The minibinder covered a mostly helical surface of hemerythrin from Sulfolobaceae, where a strip of leucine, phenylalanine, alanine and isoleucine side chains was bordered by arginines, lysines and glutamates. All structures and binding effects described here were computed, and would need confirming by experiment.

Target sequence, possibly one domain of the protein: MYFVTKITQIVNDTTRLLLFEHAVLRIRLPLILKLKDEEKLNEFEKLHDFVVNSHAKVEDIVVFPLVEKKIVDPYSHDHLLIKKYGDGILKDRRMDWIERYIKTVLDHNKGEEEKVFPTLKQEISLEPSIRIIKEFGNEKYYYITGLEVP

Starting binder: DDDDDDDDDDDEEVEELIREFKEEASEVWEEMKEVMDEQGFDEEEKEAFEAAFRKIVNNDTKLIRSLAKRLR

Predicted starting complex, target first:
Amino acid sequence: MYFVTKITQIVNDTTRLLLFEHAVLRIRLPLILKLKDEEKLNEFEKLHDFVVNSHAKVEDIVVFPLVEKKIVDPYSHDHLLIKKYGDGILKDRRMDWIERYIKTVLDHNKGEEEKVFPTLKQEISLEPSIRIIKEFGNEKYYYITGLEVP
Amino acid sequence: DDDDDDDDDDDEEVEELIREFKEEASEVWEEMKEVMDEQGFDEEEKEAFEAAFRKIVNNDTKLIRSLAKRLR
Repeated sequence: MYFVTKITQIVNDTTRLLLFEHAVLRIRLPLILKLKDEEKLNEFEKLHDFVVNSHAKVEDIVVFPLVEKKIVDPYSHDHLLIKKYGDGILKDRRMDWIERYIKTVLDHNKGEEEKVFPTLKQEISLEPSIRIIKEFGNEKYYYITGLEVP
Repeated sequence: DDDDDDDDDDDEEVEELIREFKEEASEVWEEMKEVMDEQGFDEEEKEAFEAAFRKIVNNDTKLIRSLAKRLR
């Protein structure tokens, strides 16, 4: 406990949590390309699961409903494309497609930072986001982010 | 100890990967500082973010070493 960083020790709202997750993804997604063979695919699967079932889900359920539809619609659409692309990589074991996936996710995240998050003028409670993270799985979340869920 | 000697080339490759990773992480951190400034982070928030980010970089360094050994 003393040596474990909890979400609430570093952030006080959902937007800040998502920005931390963007930083994590910026370093961990490209790291996959340095791995070989089965370890590359295994780590990709874990990161893709996080991107779809934790990170994007929090954005879709907690954040995007608070943003003007015309601003957020391209980013909501991106989440569907990212899921389809990553699921296809895993199903067909297309390791040669991982690099493009990474670029797609990171460009998408940068777009959110530039066009979506700045439109949010109020803090967004961590509570609904933490519930989604708990559904995703505390151990899986910790493996990706190094953060303990309260 | 040919297994240990065979690991010499692996160790050099692993250390180069770690060096590259740390450089990339430093660039990421500089980018994220700009984003945090745009989002109105105060200095305490930035310090907490940096500490948590450094832990992830350290953990990923250990992951690189562990996975590289398993791949050999």

The starting design laid two helices, joined by a loop, along this surface. Each round made one mutation in the current lead, the best design up to that point.

In round 1, L71V boosted predicted binding. Leu71, in the binder's C-terminal tail, had rested against the target's Leu35, Lys36 and Glu39, whereas the shorter valine made no lasting contact. The binder's Glu31 also stopped packing against the target's Arg26. These losses did not explain the gain, but the variant became the current lead.

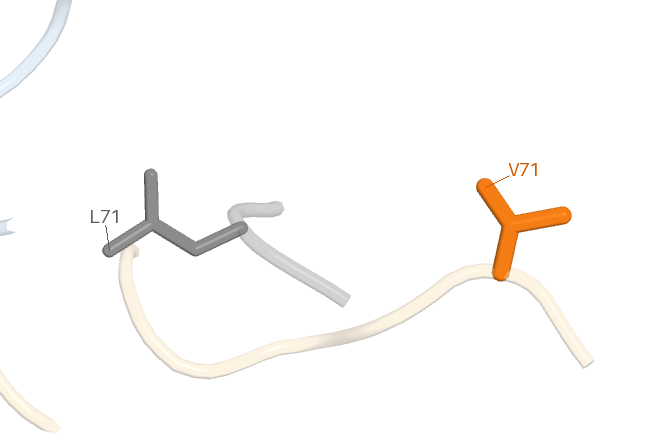
L71V with the old binder overlaid on the new pose, the old side chain gray and the new one orange; target residues, otherwise blue, were too distant to draw. The close-ups each come from a single predicted structure, whose polar contacts are dashed; the text goes by what most predictions agree on, which may be fewer bonds.

Under V28I, in round 2, modelled binding was far worse. On the binder's first helix, isoleucine met the target's Arg26 and Ile27 just as valine had, and contacts even appeared elsewhere. The contacts left the drop unexplained, though the extra carbon may have crowded a close fit. Val28 stayed.

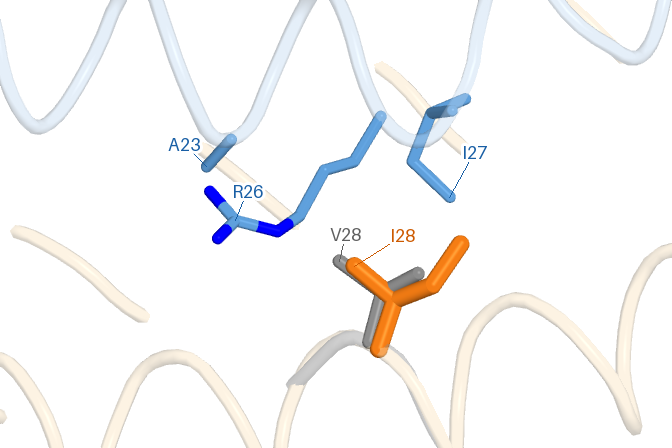
V28I beside the target's Ala23, Arg26 and Ile27.

The round 3 variant, V57I, had lower predicted affinity than the current lead and was dropped. Val57, on the binder's second helix, had only grazed the target's Ile27, and isoleucine held no steady contact at all. Elsewhere, the binder's Glu31 regained its packing on the target's Arg26, while its Leu17 lost the target's Lys34. The added bulk may have nudged the helices.

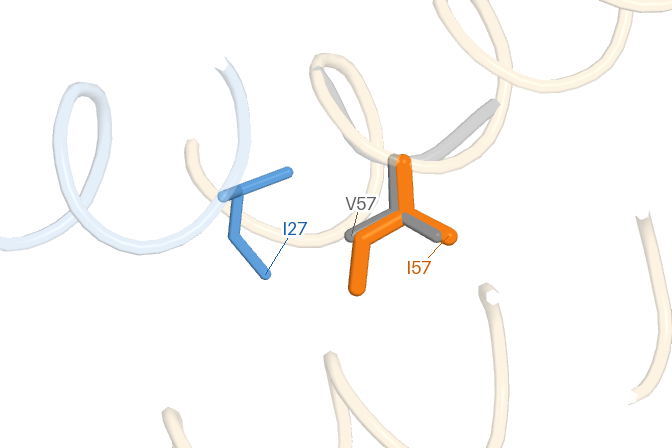
V57I with the target's Ile27.

With M32F, in round 4, the binder was predicted to bind more readily. Met32, on its first helix, had lain against the target's Ala23 and Arg26; phenylalanine instead met Leu19, Phe20 and Ala23. A broad, rigid ring plausibly suited this hydrophobic patch better than a flexible chain. Along the same helix, the binder's Phe21, Ala25 and Val28 gained the target's Lys34, Ile27 and Ala23, respectively, although its Val35, Gln39 and Phe41 gave up some packing. M32F joined L71V in the current lead.

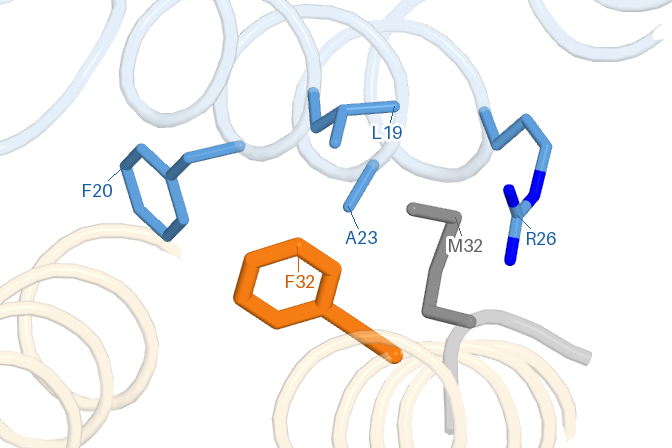
M32F among the target's Leu19, Phe20, Ala23 and Arg26.

In round 5, the I56V variant was computed to be about as good a binder as the current lead. Ile56, on the binder's second helix, had touched the target's Val24, Ile27, Arg28 and Thr145, and valine kept only the last two. New packing by the binder's Phe53 and Asp60 may have offset this and the loss of its Glu31 salt bridge. Ile56 was retained.

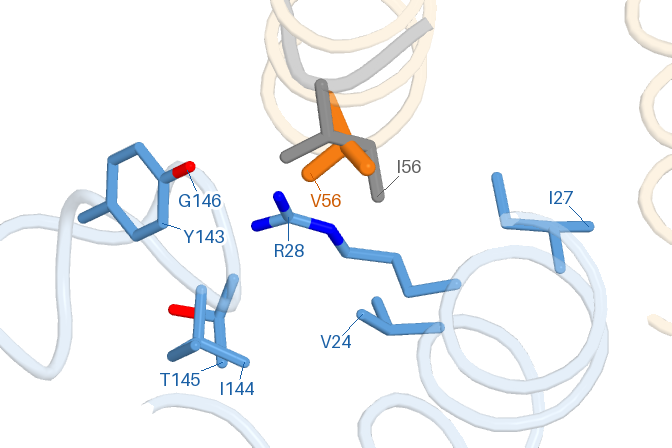
I56V with target residues including Val24, Ile27, Arg28 and Thr145.

In round 6, L67M did not appreciably alter predicted binding and was not kept. Late in the binder's second helix, leucine had touched the target's Leu35, and methionine also reached Lys36 and Glu39. Brushing these charged residues probably offered a nonpolar chain little, and the binder's Ala48 meanwhile lost the target's Ile10.

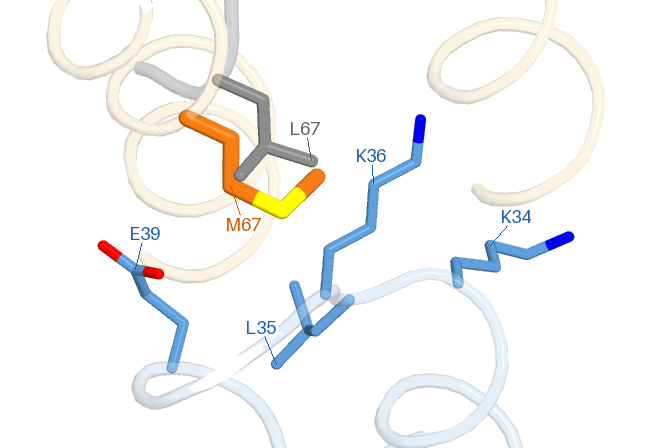
L67M near the target's Lys34, Leu35, Lys36 and Glu39.

Under V28T, in round 7, modelled binding was essentially unaffected, and valine remained. Threonine, close to valine in shape, kept the contacts with the target's Ala23, Arg26 and Ile27 despite its hydroxyl. Together with V28I, tried before the binder had Phe32, this suggested that size mattered more here than strict hydrophobicity.

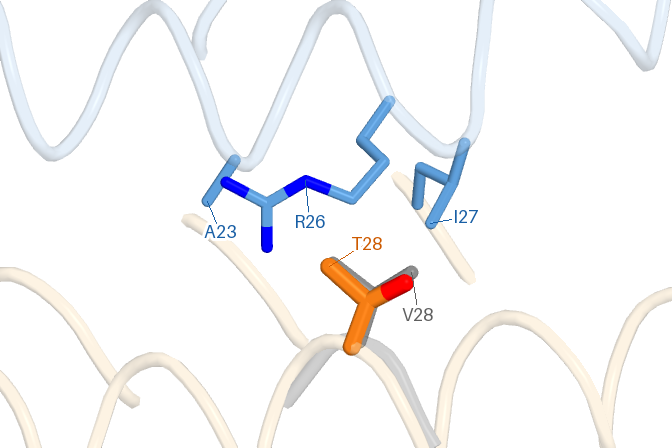
V28T beside the target's Ala23, Arg26 and Ile27.

The round 8 variant, A25R, had lower computed affinity than the current lead. On the binder's first helix, both alanine and arginine touched the target's Ile27, but the binder's Phe21 lost the target's Lys34. A long, charged side chain was probably a poor partner for the hydrophobic Ile27, and Ala25 stayed.

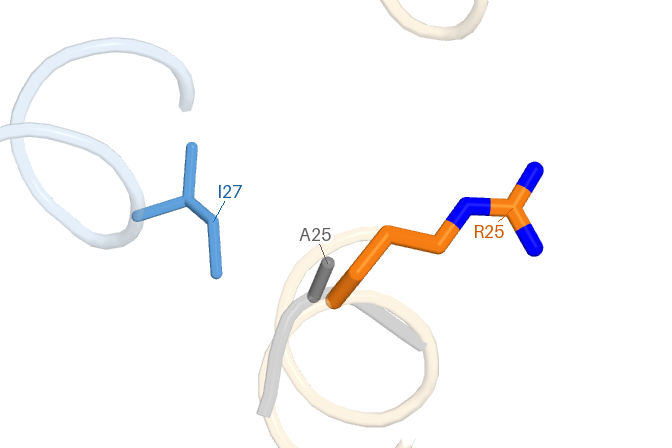
A25R with the target's Ile27.

Carrying F21Y, in round 9, the binder was expected to bind much as before. Either ring, projecting from the first helix, lay against the target's Ile27, Leu31 and Lys34, so the hydroxyl seemed to be accommodated without adding anything. The current lead kept Phe21.

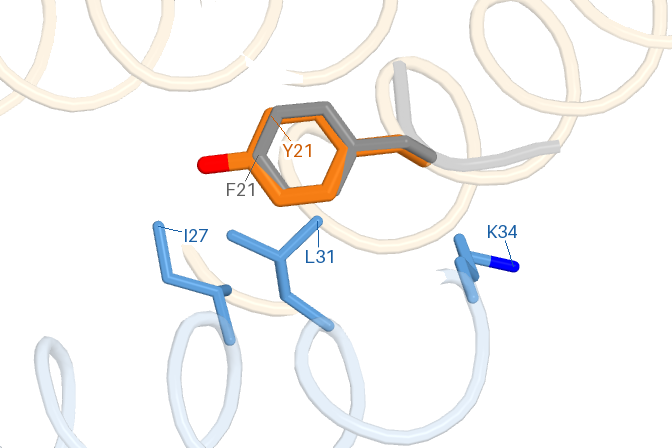
F21Y among the target's Ile27, Leu31 and Lys34.

In round 10, the K55R variant roughly matched the current lead in predicted binding and was set aside. Arginine preserved the lysine's packing from the binder's second helix onto the target's Tyr142, and added a hydrogen bond to the target backbone at Gly146. Competition from water may have left that bond little net value.

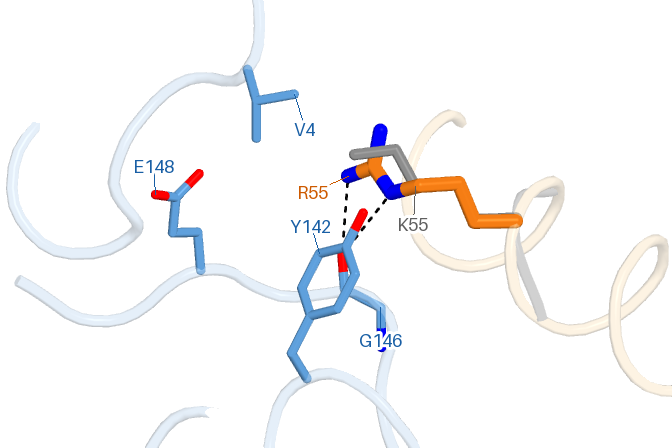
K55R with the target's Val4, Tyr142, Gly146 and Glu148.

In round 11, L63I left computed binding about the same and was not adopted. Leu63, on the binder's second helix, had contacted the target's Leu35 and Glu43. Isoleucine kept only Leu35, while the binder's Asp60 gained packing against the target's Arg28. Preserving the hydrophobic contact may have been enough.

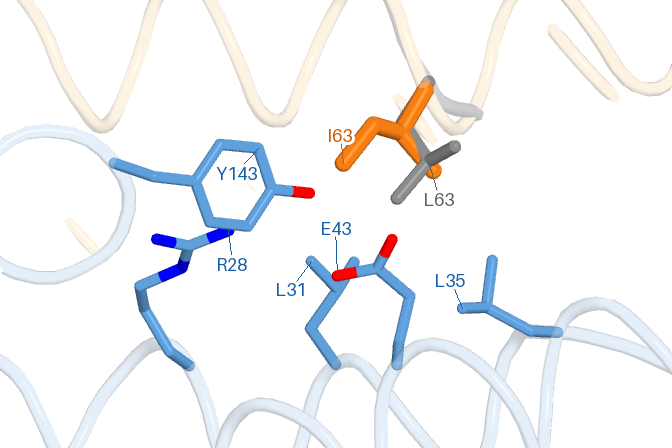
L63I with the target's Arg28, Leu31, Leu35, Glu43 and Tyr143.

Under E31D, in round 12, predicted binding was little changed. The shorter acid still formed the salt bridge from the binder's first helix to the target's Arg26, suggesting that either length could reach the flexible arginine. Glu31 remained.

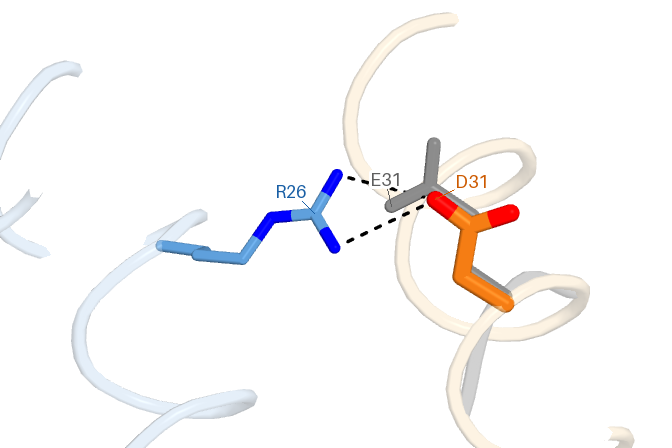
E31D with the target's Arg26.

The round 13 variant, E24Q, had a modelled affinity similar to that of the current lead. Removing this charge from the binder's first helix ended a salt bridge with the target's Lys34, which also lost contact with the binder's Phe21. Glutamine instead hydrogen-bonded to the backbone of the target's Arg26 and leaned on its Pro30. The exchange appeared about even, and Glu24 stayed.

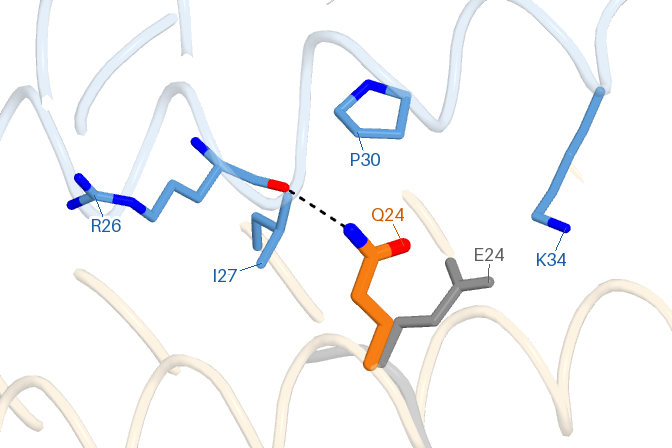
E24Q among the target's Arg26, Ile27, Pro30 and Lys34.

With F41W, in round 14, the binder was predicted to bind far less readily, and the mutation was discarded. In the connecting loop, either ring rested on the target's Arg16. However, the backbone hydrogen bond between the binder's Gln39 and that arginine disappeared, and the binder's Phe49 and Phe21 lost the target's Leu17 and Lys34, respectively. The larger indole may have displaced the loop and disturbed the packing beyond it.

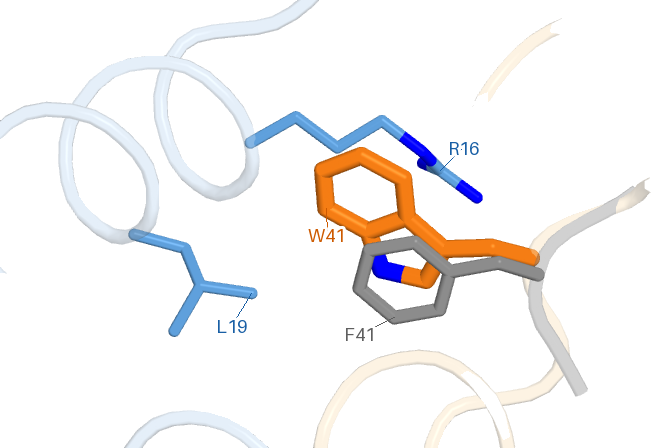
F41W with the target's Arg16 and Leu19, the old binder overlaid on the new pose.

In round 15, the F32L variant was computed to be a far worse binder than the current lead. Leucine kept the target's Ala23 but lost its Leu19 and Phe20. The binder's Val35 and Gln39 picked up Leu19, yet its Ala25 and Phe21 lost contacts and its Gln39 hydrogen bond vanished. Like methionine, leucine apparently could not span the patch as the ring did. Phe32 was retained.

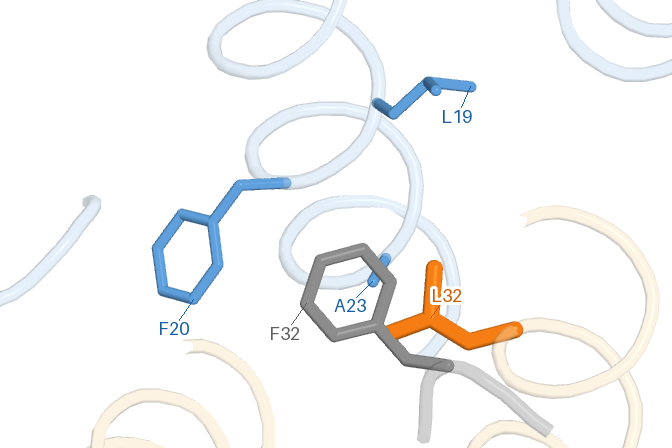
F32L beside the target's Leu19, Phe20 and Ala23.

In round 16, K55H made little difference to predicted binding, and the binder kept Lys55. Histidine lay against the target's Tyr142, as lysine had, and also hydrogen-bonded to it. As with arginine here, an extra polar contact seemed to count for little.

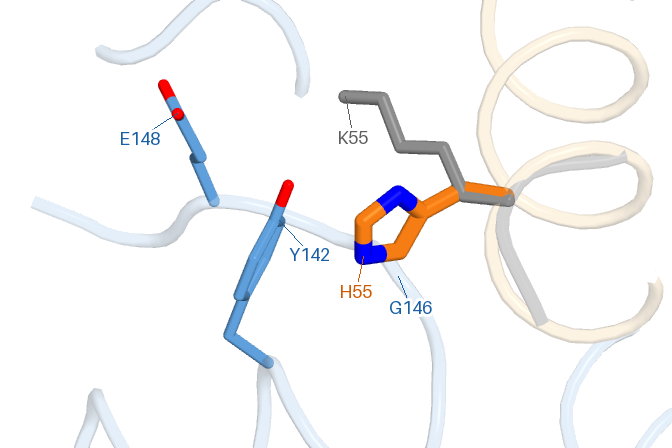
K55H with the target's Tyr142, Gly146 and Glu148.

Under A48F, in round 17, modelled binding stayed about level. Ala48, on the binder's second helix, had touched only the target's Ile10, and phenylalanine added Thr5, Lys6, Ile7, Val11 and Leu147. The salt bridge from the binder's Glu31 to the target's Arg26 was lost, perhaps cancelling some benefit. The mutation was not carried forward.

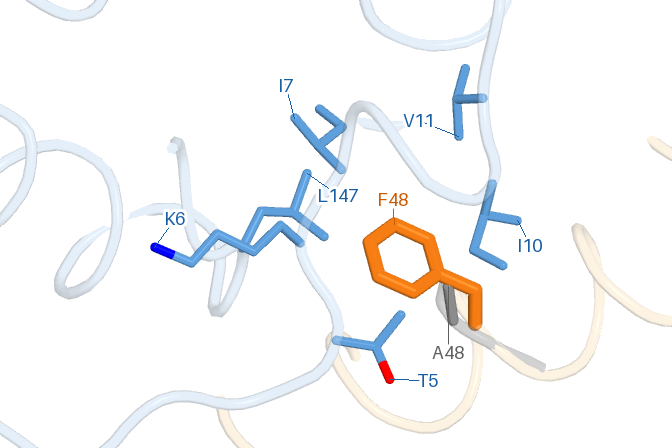
A48F among the target's Thr5, Lys6, Ile7, Ile10, Val11 and Leu147.

The best design overall carried L71V and M32F. It was predicted to bind far better than the starting binder, with a confidently modelled interface.

Final binder: DDDDDDDDDDDEEVEELIREFKEEASEVWEEFKEVMDEQGFDEEEKEAFEAAFRKIVNNDTKLIRSLAKRVR

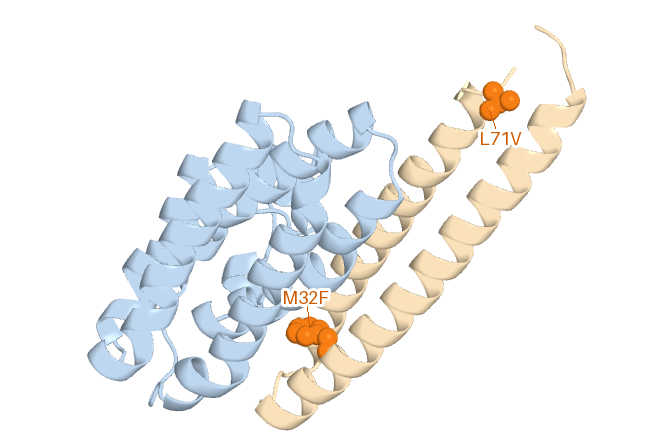
The final complex, with the target pale blue, the binder pale orange and the side chains from M32F and L71V as orange spheres.

The predictions favored a binder that covered the target's hydrophobic strip with closely fitted side chains. The clearest preference was for phenylalanine at binder position 32, over the target's Leu19, Phe20 and Ala23. The binder's Phe49 and Phe53, both untested, extended that face, along with phenylalanine or tyrosine at 21 and branched aliphatic residues at 56 and 63. At the edges, the binder's Glu20, Glu31, Glu45 and Asp60 paired with the target's Lys34, Arg26, Arg16 and Arg28, respectively, and valine was preferred to leucine at binder position 71 for unclear reasons.

The predictions also favored keeping alanine at binder position 25, a valine-sized residue at 28, phenylalanine at 41 and valine at 57. The changes to avoid were the larger side chains tried at those sites and an aliphatic residue at 32. Extra contacts alone, at 48, 55 or 67, brought no predicted gain.